The target is a carrier domain-containing protein from Actinomycetes.

Target sequence, possibly a single domain of the protein: MTEASWPERFEAVLRSLIPLLPADEPLAPDLKLQQAGLDSLATVNLLIELEDTFDITFPDEMLKASTVSTPAALWATLDGLIALSGDRSGRG

Starting nanobody, numbered sequentially along the chain: EVQLQASGGGLVQAGGSLRLSCAASRSISSIKVMGWYRQAPGKQRELVASIFGEVLPLYPDSVKGRFAISRDNAENTVYLQMNSLKPEDTAVYYCNTQRGRNDFFWGQGTQVTVSS

Backbone model:
């Protein structure tokens, strides 16, 4: 089983919004987040906290139900945005 | 600061429709999250609809398929279209903006009453 690589801070934010996932259970890249307890308010909060934590803005074209369906899908979008943001903001 | 003014509430029979409006005092184009919450007597305030950015609406199951949130940045207004209303939808409805998990800015409420 190969896991997608993501920073601990991504995992911490995501776990804070799916409290039914046991702390000792791995966060599987293909976990269906709604089935794990990510409801509508938690989804809003997740996106806000990821934007704040990683200092990025999700553009409208990336805001789809599929983007927030699994940890791997969400991280793939976020990782791409971080790379673009780092090119412009990394000088500080 | 943005000021939010909700309107459009009233009395409606079950099965009917209402459209709520929430006018902002300044441009909402830079506001990431706007939403509608409701509170019935003796109950906690609960999410009814949220829109992240301009394109991602999010709804609890209790209203999914019946309610639709939209925003119009040119008019600085967010809307809640409520269809197939039920008596359990009776509540005071509030619009808001949100910057964080517990960082909300609320408008005044508007009463929605659905008679059987």
């Amino acid at each position: 089983m190969t896991e997608a690589s993501w920073p601990e801070r991504f995992e911490a934010v995501l776990r804070s919004l799916i409290p039914l996932l046991p702390a000792d259970e791995p966060l599987a890249p293909d976990l269906k987040l709604q089935q794990a307890g990510l409801d509508s308010l938690a989804t809003v909060n997740l996106l806000i906290e990821l934007e704040d934590t990683f200092d990025i803005t999700f553009p409208d074209e990336m805001l789809k139900a599929s983007t927030v369906s699994t940890p791997a899908a969400l991280w793939a979008t976020l990782d791409g945005l971080i790379a673009l943001s780092g090119d412009r903001s990394g000088r500080g | 600061e943005v000021q939010l003014q909700a309107s459009g509430g009233g009395l409606v029979q079950a099965g009917g429709s209402l459209r709520l409006s929430c006018a902002a005092s300044r441009s909402i184009s830079s506001i990431k999250v706007m939403g509608w919450y409701r509170q019935a007597p003796g109950k906690q305030r609960e999410l009814v609809a949220s829109i992240f950015g301009e394109v991602l609406p999010l709804y609890p199951d209790s209203v999914k398929g019946r309610f639709a949130i939209s925003r119009d940045n040119a008019e600085n207004t967010v809307y809640l279209q409520m269809n197939s209303l039920k008596p359990e939808d009776t509540a005071v409805y509030y619009c808001n903006t949100q910057r964080g998990r517990n960082d909300f800015f609320w408008g005044q409420g508007t009463q929605v009453t659905v008679s059987s």

Nothing here is measured in the lab: every structure and every effect on binding is a computed prediction.

The first mutant is Ile31Met + Leu56Phe. The nanobody's Ile31, in CDR1, has no steady contact with the target, while Leu56, in CDR2, rests against the target's Leu63. Scoring places the pair above the starting design in predicted binding, so it becomes the parent sequence on which further mutations are made.

Met31 makes no steady contact either. Phe56 keeps the target's Leu63 and extends to its Leu47, Lys64 and Ala65, although the nanobody's Val55 loses touch with Leu63. A broad ring covering more nonpolar surface is a plausible explanation, but the mutations arrive together and neither can claim the gain alone.

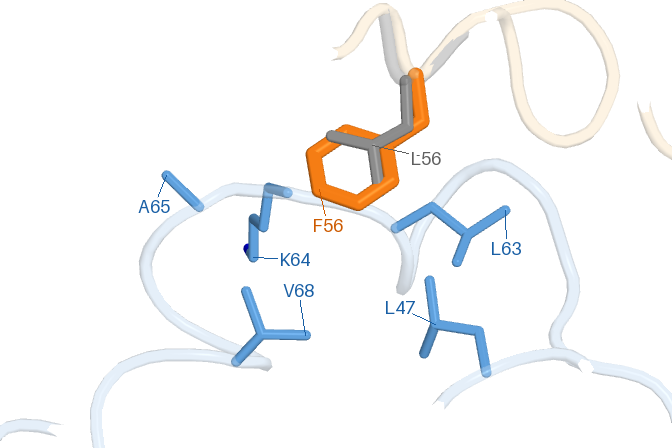
Leu56Phe beside the target's Leu47, Leu63, Lys64 and Ala65, with the old side chain in gray, the new one in orange and target residues in blue. The close-ups each come from a single predicted structure, whose polar contacts are dashed; a bond that most other predictions lack is treated as absent in the text.

Val55Tyr + Gly100Asp changes two loops. Val55, in CDR2, lies against the target's Asp60, and Gly100, in CDR3, only grazes the target's Ile48. When both mutations are introduced, predicted binding declines sharply, and the parent sequence stays. The model cannot place this mutant on the target with confidence, so there are no new contacts to read. Tyrosine may be too bulky, or aspartate may be unwelcome near an already acidic surface.

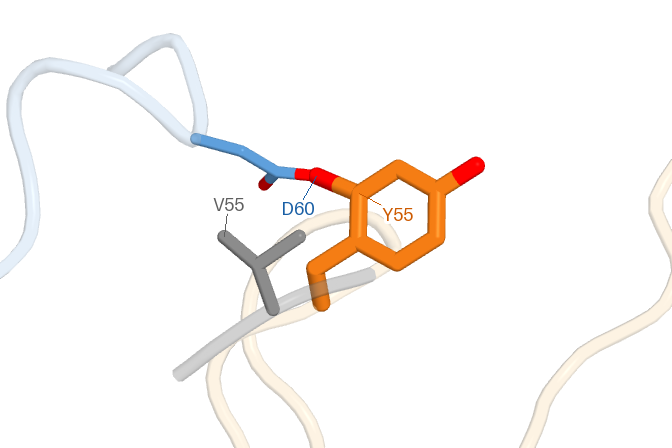
Val55Tyr and the target's Asp60.

Arg101Tyr replaces a CDR3 arginine that hydrogen-bonds to the target's Ser16, lies along Leu17 and Asn45, and forms a salt bridge with Glu49. This mutant's predicted affinity sinks far below that of the parent sequence, and it is dropped. Tyr101 still touches Asn45 and Glu49, but the salt bridge is gone, as are the links to Ser16 and Leu17. A neutral ring apparently cannot stand in for a long, flexible side chain with a positive tip.

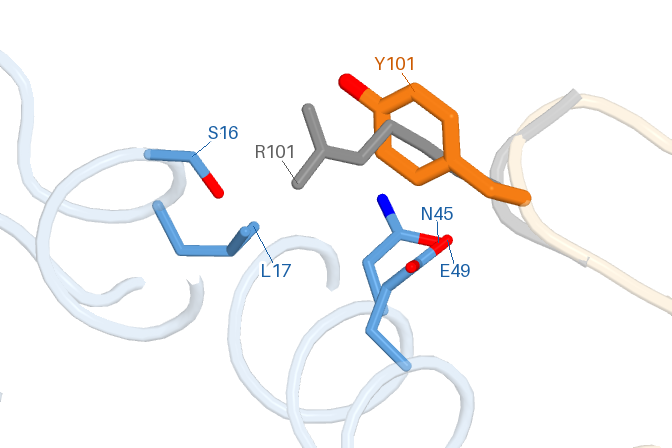
Arg101Tyr among the target's Ser16, Leu17, Asn45 and Glu49.

Arg101Asn puts a small polar residue in place of the same arginine, with its salt bridge to Glu49 and its reach to Ser16. The prediction is a large impairment, so Arg101 stays. Asn101 touches the target's Asn45 and hydrogen-bonds to Glu49, yet it also misses Ser16 and Leu17. Taken with the tyrosine result, this suggests that the site rewards charge and reach, and that a hydrogen bond to the glutamate is not enough.

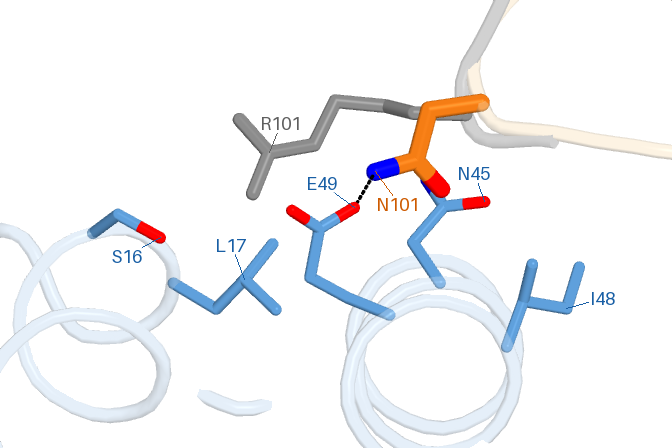
Arg101Asn with the target's Ser16, Leu17, Asn45 and Glu49.

Val55Thr swaps a methyl group for a hydroxyl on the CDR2 residue that leans on the target's Asp60. The model ranks it above the parent sequence, and it is carried forward. Thr55 itself only brushes Asp60, but the neighboring nanobody residue, Glu54, gains a backbone hydrogen bond to that aspartate. Threonine keeps valine's branched shape while being more comfortable beside a charge, which may let the loop settle into a better position.

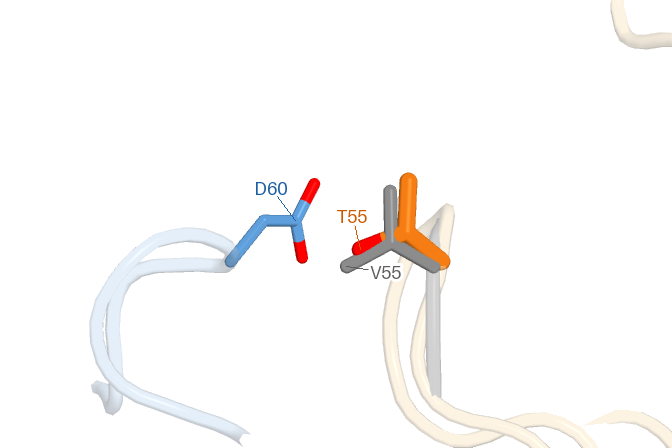
Val55Thr next to the target's Asp60.

Phe52Ile + Phe56Tyr alters both aromatic residues of CDR2. Phe52 sits against the target's Leu47, Ile48, Glu51 and Leu63, and Phe56 currently meets Leu47, Leu63 and Lys64. With these mutations, computed binding declines, and neither is kept.

Ile52 holds on to Leu63 and picks up Val44, but gives up the target's Leu47, Ile48 and Glu51. Tyr56 keeps the phenylalanine's partners and adds Ala65. Elsewhere, the nanobody's Lys32 comes closer to the target's Glu51, and its Leu58 slips off Val44. The lost ring at 52 looks the likelier cause, though the pair cannot be separated.

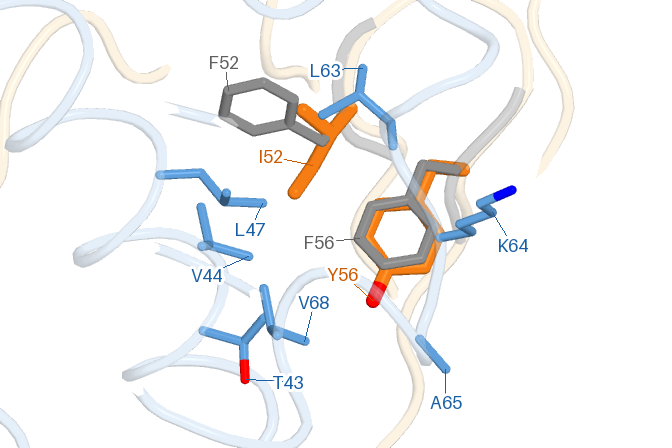
Phe52Ile + Phe56Tyr with the target's Val44, Leu47, Leu63, Lys64 and Ala65.

Phe52Tyr adds a hydroxyl to the ring that spans the target's Leu47, Ile48, Glu51 and Leu63. Affinity is predicted to stay about level, and the parent sequence retains phenylalanine. Tyr52 preserves those contacts, adds Val44, and hydrogen-bonds to Glu51 and to the backbone of the target's Leu47 and Ile48. The nanobody's Phe56 also touches Ala65. The extra bonds bring no clear gain, perhaps because they only repay the cost of stripping water from the hydroxyl.

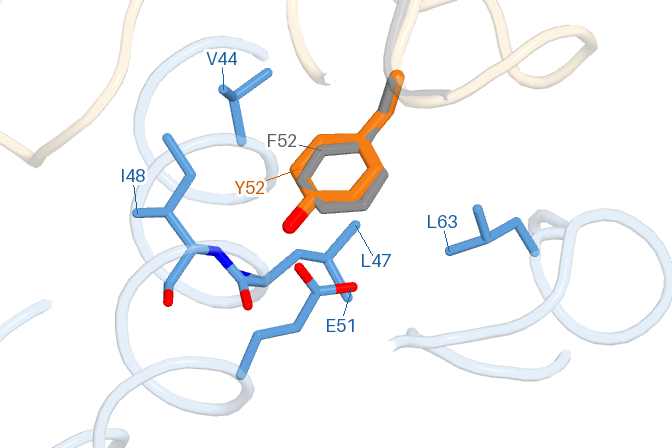
Phe52Tyr against the target's Val44, Leu47, Ile48, Glu51 and Leu63.

Leu58Tyr changes the CDR2 leucine that nestles against Thr43 and Val44 on a target helix. The expected effect is a severe impairment, and the mutant is set aside. No reliable bound structure emerges, so the cause is uncertain. A long, rigid ring may simply not fit where the nanobody lies close to the helix.

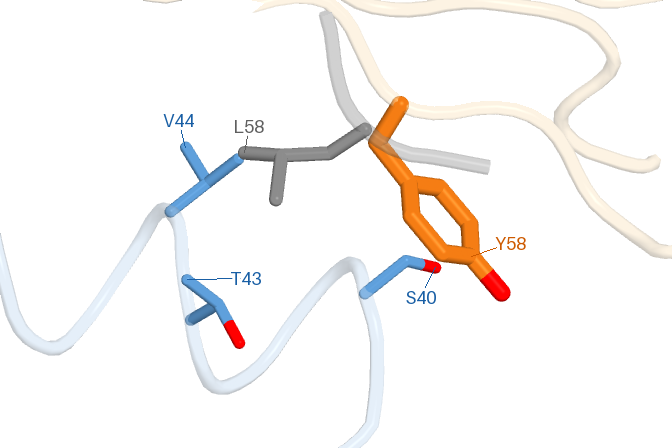
Leu58Tyr near the target's Ser40, Thr43 and Val44.

Leu58Tyr + Arg101Leu replaces both the leucine on the target's Thr43 and Val44 and the arginine that links Ser16, Leu17, Asn45 and Glu49. Scoring puts its predicted binding far below the parent sequence, which is unchanged. Again the model finds no convincing way to dock it. Leucine cannot form a salt bridge, but Tyr58 is already very damaging alone, so this mutant says little about Leu101.

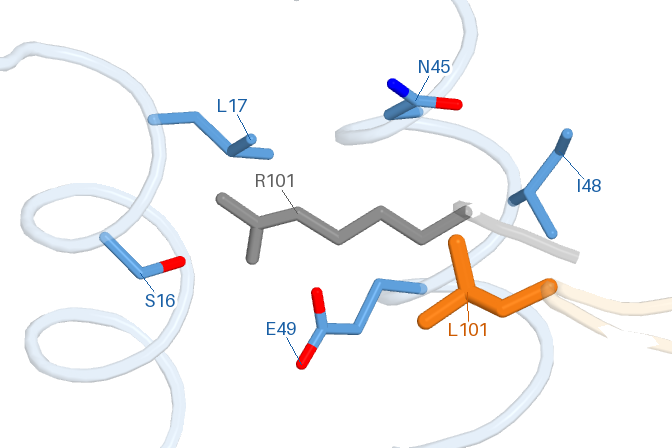
Arg101Leu with the target's Ser16, Leu17, Asn45 and Glu49.

Leu58Ile keeps the size of the side chain facing the target's Thr43 and Val44 but moves its branch point toward the backbone. Modelled binding improves, and this becomes the parent sequence. Ile58 retains both contacts and adds the target's Ser40. The nanobody's framework residue Pro60 also comes to rest on Ser40, while its Tyr59 loses a backbone hydrogen bond to that serine. Set beside the tyrosine result, this points to a snug site where the shape of a compact aliphatic side chain matters.

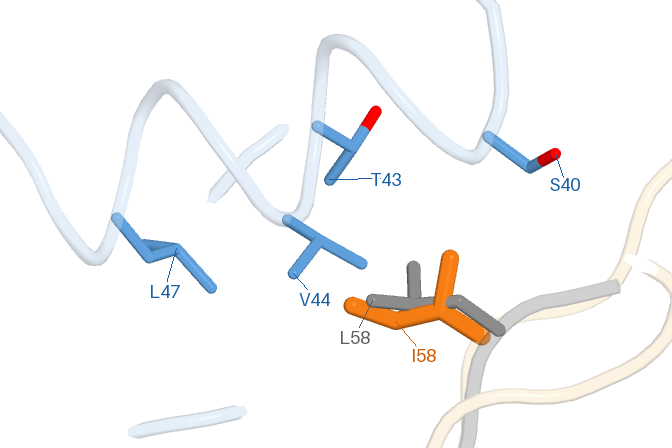
Leu58Ile beside the target's Ser40, Thr43 and Val44.

Phe56Trp enlarges the CDR2 ring that covers the target's Leu47, Leu63 and Lys64. Its computed affinity falls far below that of the parent sequence, so Phe56 remains.

Trp56 reaches more of the target, adding Thr43, Ala65 and Val68. However, the nanobody's Glu54 loses its hold on the target's Asp60, backbone hydrogen bond included, and its Pro60 leaves Ser40 as Tyr59 regains the bond there. The larger ring seems to shift the whole loop, a reminder that extra contacts at one position can cost others nearby.

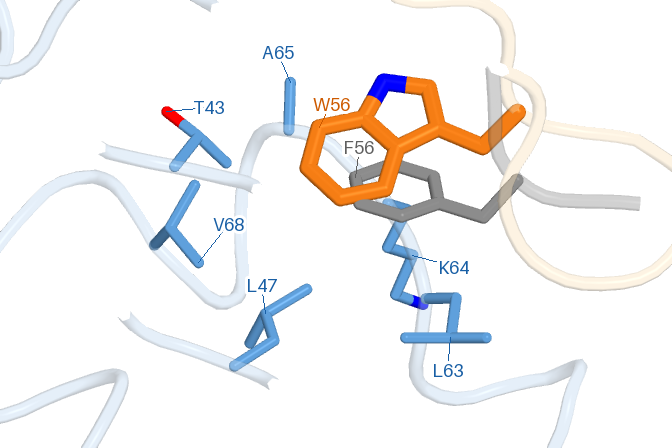
Phe56Trp among the target's Thr43, Leu47, Leu63, Lys64, Ala65 and Val68.

Gln98Phe replaces a CDR3 glutamine that hydrogen-bonds to the target's Asn45 and lies against Ile48. The forecast is a major impairment, and the mutation is discarded. The model gives no trustworthy complex to inspect. Phenylalanine might suit the nonpolar Ile48, but it has no way to hydrogen-bond to Asn45 as the amide does, and it needs more room.

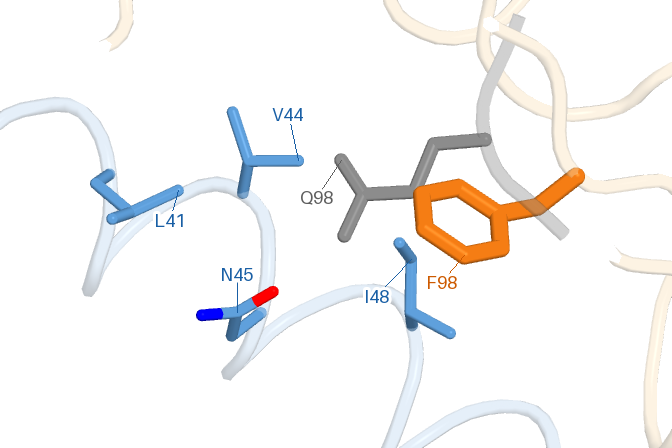
Gln98Phe near the target's Val44, Asn45 and Ile48.

Glu54His + Gln98Phe combines that mutation with one in CDR2. Glu54 touches the target's Asp60 and bonds to it through the backbone, while Gln98 engages Asn45 and Ile48. The pair scores far below the parent sequence for predicted binding and is not kept.

His54 preserves the glutamate's contacts and adds a further hydrogen bond to Asp60. Phe98 touches Ile48 but makes no bond to Asn45, and the nanobody's Arg101 comes away from the target's Ser16, Leu17 and Asn45. The ring at 98 may be displacing CDR3. Whatever His54 offers on its own, it does not rescue this mutant.

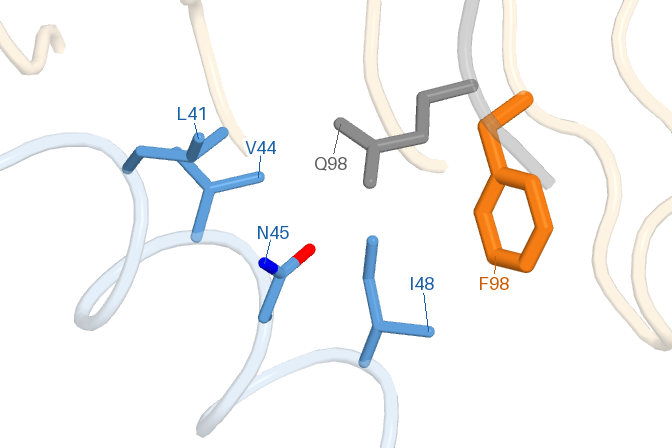
Gln98Phe, from the double mutant, with the target's Val44, Asn45 and Ile48.

Gln98His offers a smaller, polar ring in place of the glutamine that meets the target's Asn45 and Ile48. Once it is introduced, predicted binding drops steeply, and Gln98 stays. His98 keeps Ile48 but also fails to bond to Asn45. The nanobody's Ile58 loses the target's Thr43, while its Tyr37 picks up Leu41 and its Tyr59 bonds to Ser40 again. Since both rings fare badly, the reach and geometry of glutamine's amide probably matter more than polarity alone.

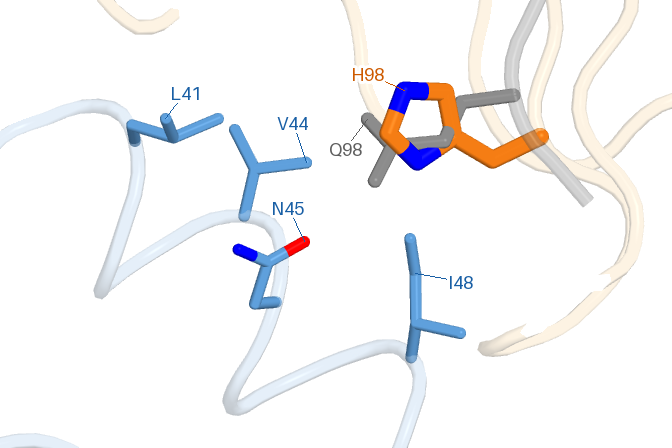
Gln98His beside the target's Leu41, Val44, Asn45 and Ile48.

Ser50Arg puts a long, charged side chain at a CDR2 position where serine only skims the target's Val44. Affinity is expected to sink far below that of the parent sequence, which stands. The binding mode becomes too uncertain to interpret. Arginine would presumably be squeezed against a nonpolar stretch of helix, so a light contact need not mean there is space to fill.

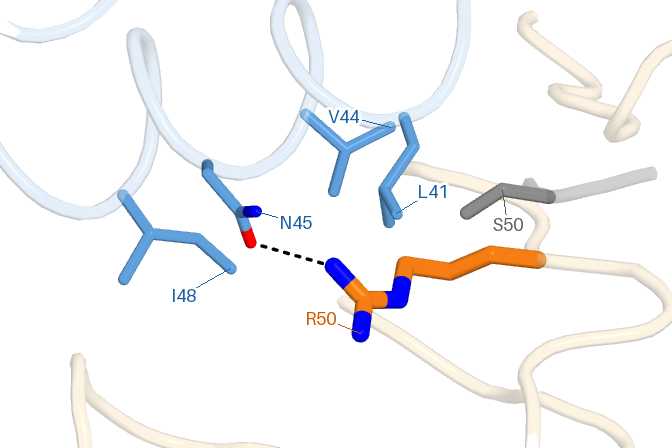
Ser50Arg facing the target's Leu41, Val44, Asn45 and Ile48.

Lys32Arg + Gly100Ser involves the CDR1 lysine that forms a salt bridge with the target's Glu51 and the CDR3 glycine that lightly touches Ile48. The prediction is an improvement, and both mutations join the parent sequence.

Arg32 keeps the salt bridge and adds a hydrogen bond to the backbone of the target's Phe58. Ser100 stays at the fringe of Ile48, and the nanobody's Arg101 lies less closely against Glu49 while keeping its salt bridge. Arginine's broad tip can serve a carboxylate and a backbone carbonyl at once, which may explain the gain, but serine could also contribute by steadying its loop.

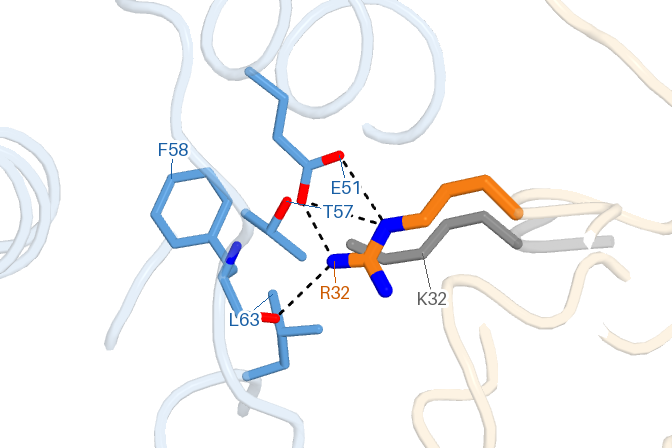
Lys32Arg with the target's Glu51, Thr57, Phe58 and Leu63.

Val33Leu + Phe56Ile changes the CDR1 valine that sits against the target's Ile48 and the CDR2 ring on its Leu47, Leu63 and Lys64. Scoring places predicted binding far below the parent sequence, and the pair is rejected. With no dependable model of the complex, the cause stays open. Leucine may crowd Ile48, isoleucine may cover too little of the surface under the ring, or both.

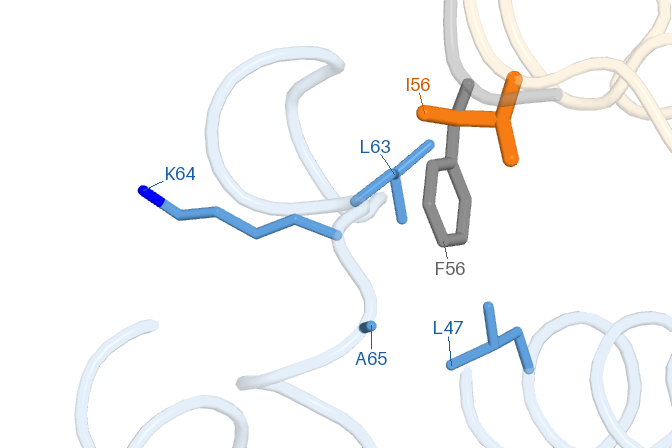
Phe56Ile near the target's Leu47, Leu63, Lys64 and Ala65.

The best design overall carries Ile31Met + Lys32Arg + Val55Thr + Leu56Phe + Leu58Ile + Gly100Ser. Its predicted binding is far better than the starting nanobody's, and its interface is modelled with confidence.

Final sequence: EVQLQASGGGLVQAGGSLRLSCAASRSISSMRVMGWYRQAPGKQRELVASIFGETFPIYPDSVKGRFAISRDNAENTVYLQMNSLKPEDTAVYYCNTQRSRNDFFWGQGTQVTVSS

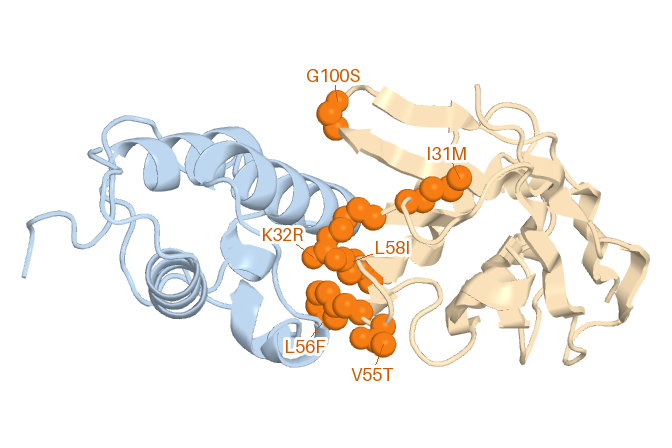
The final complex, with the target in pale blue, the nanobody in pale orange and the side chains that differ from the start as orange spheres.

Against this target, the predictions favor a closely fitted nonpolar center. The target's Leu47, Ile48 and Leu63 are best covered by single aromatic rings, with phenylalanine or tyrosine at nanobody position 52 and phenylalanine at 56, supported by Val33. The helix bearing the target's Ser40, Thr43 and Val44 prefers a compact isoleucine at 58, with the nanobody's framework Leu47 and Pro60 alongside.

Around that center, the predictions favor well-placed polar partners: Arg101 for the target's Glu49 and Ser16, Gln98 for its Asn45, a positive residue such as Arg32 for its Glu51, and a small Thr55, with the backbone of Glu54, for its Asp60. They argue against removing the charge at 101, putting rings at 98, or adding bulk with arginine at 50, tryptophan at 56 or tyrosine at 58.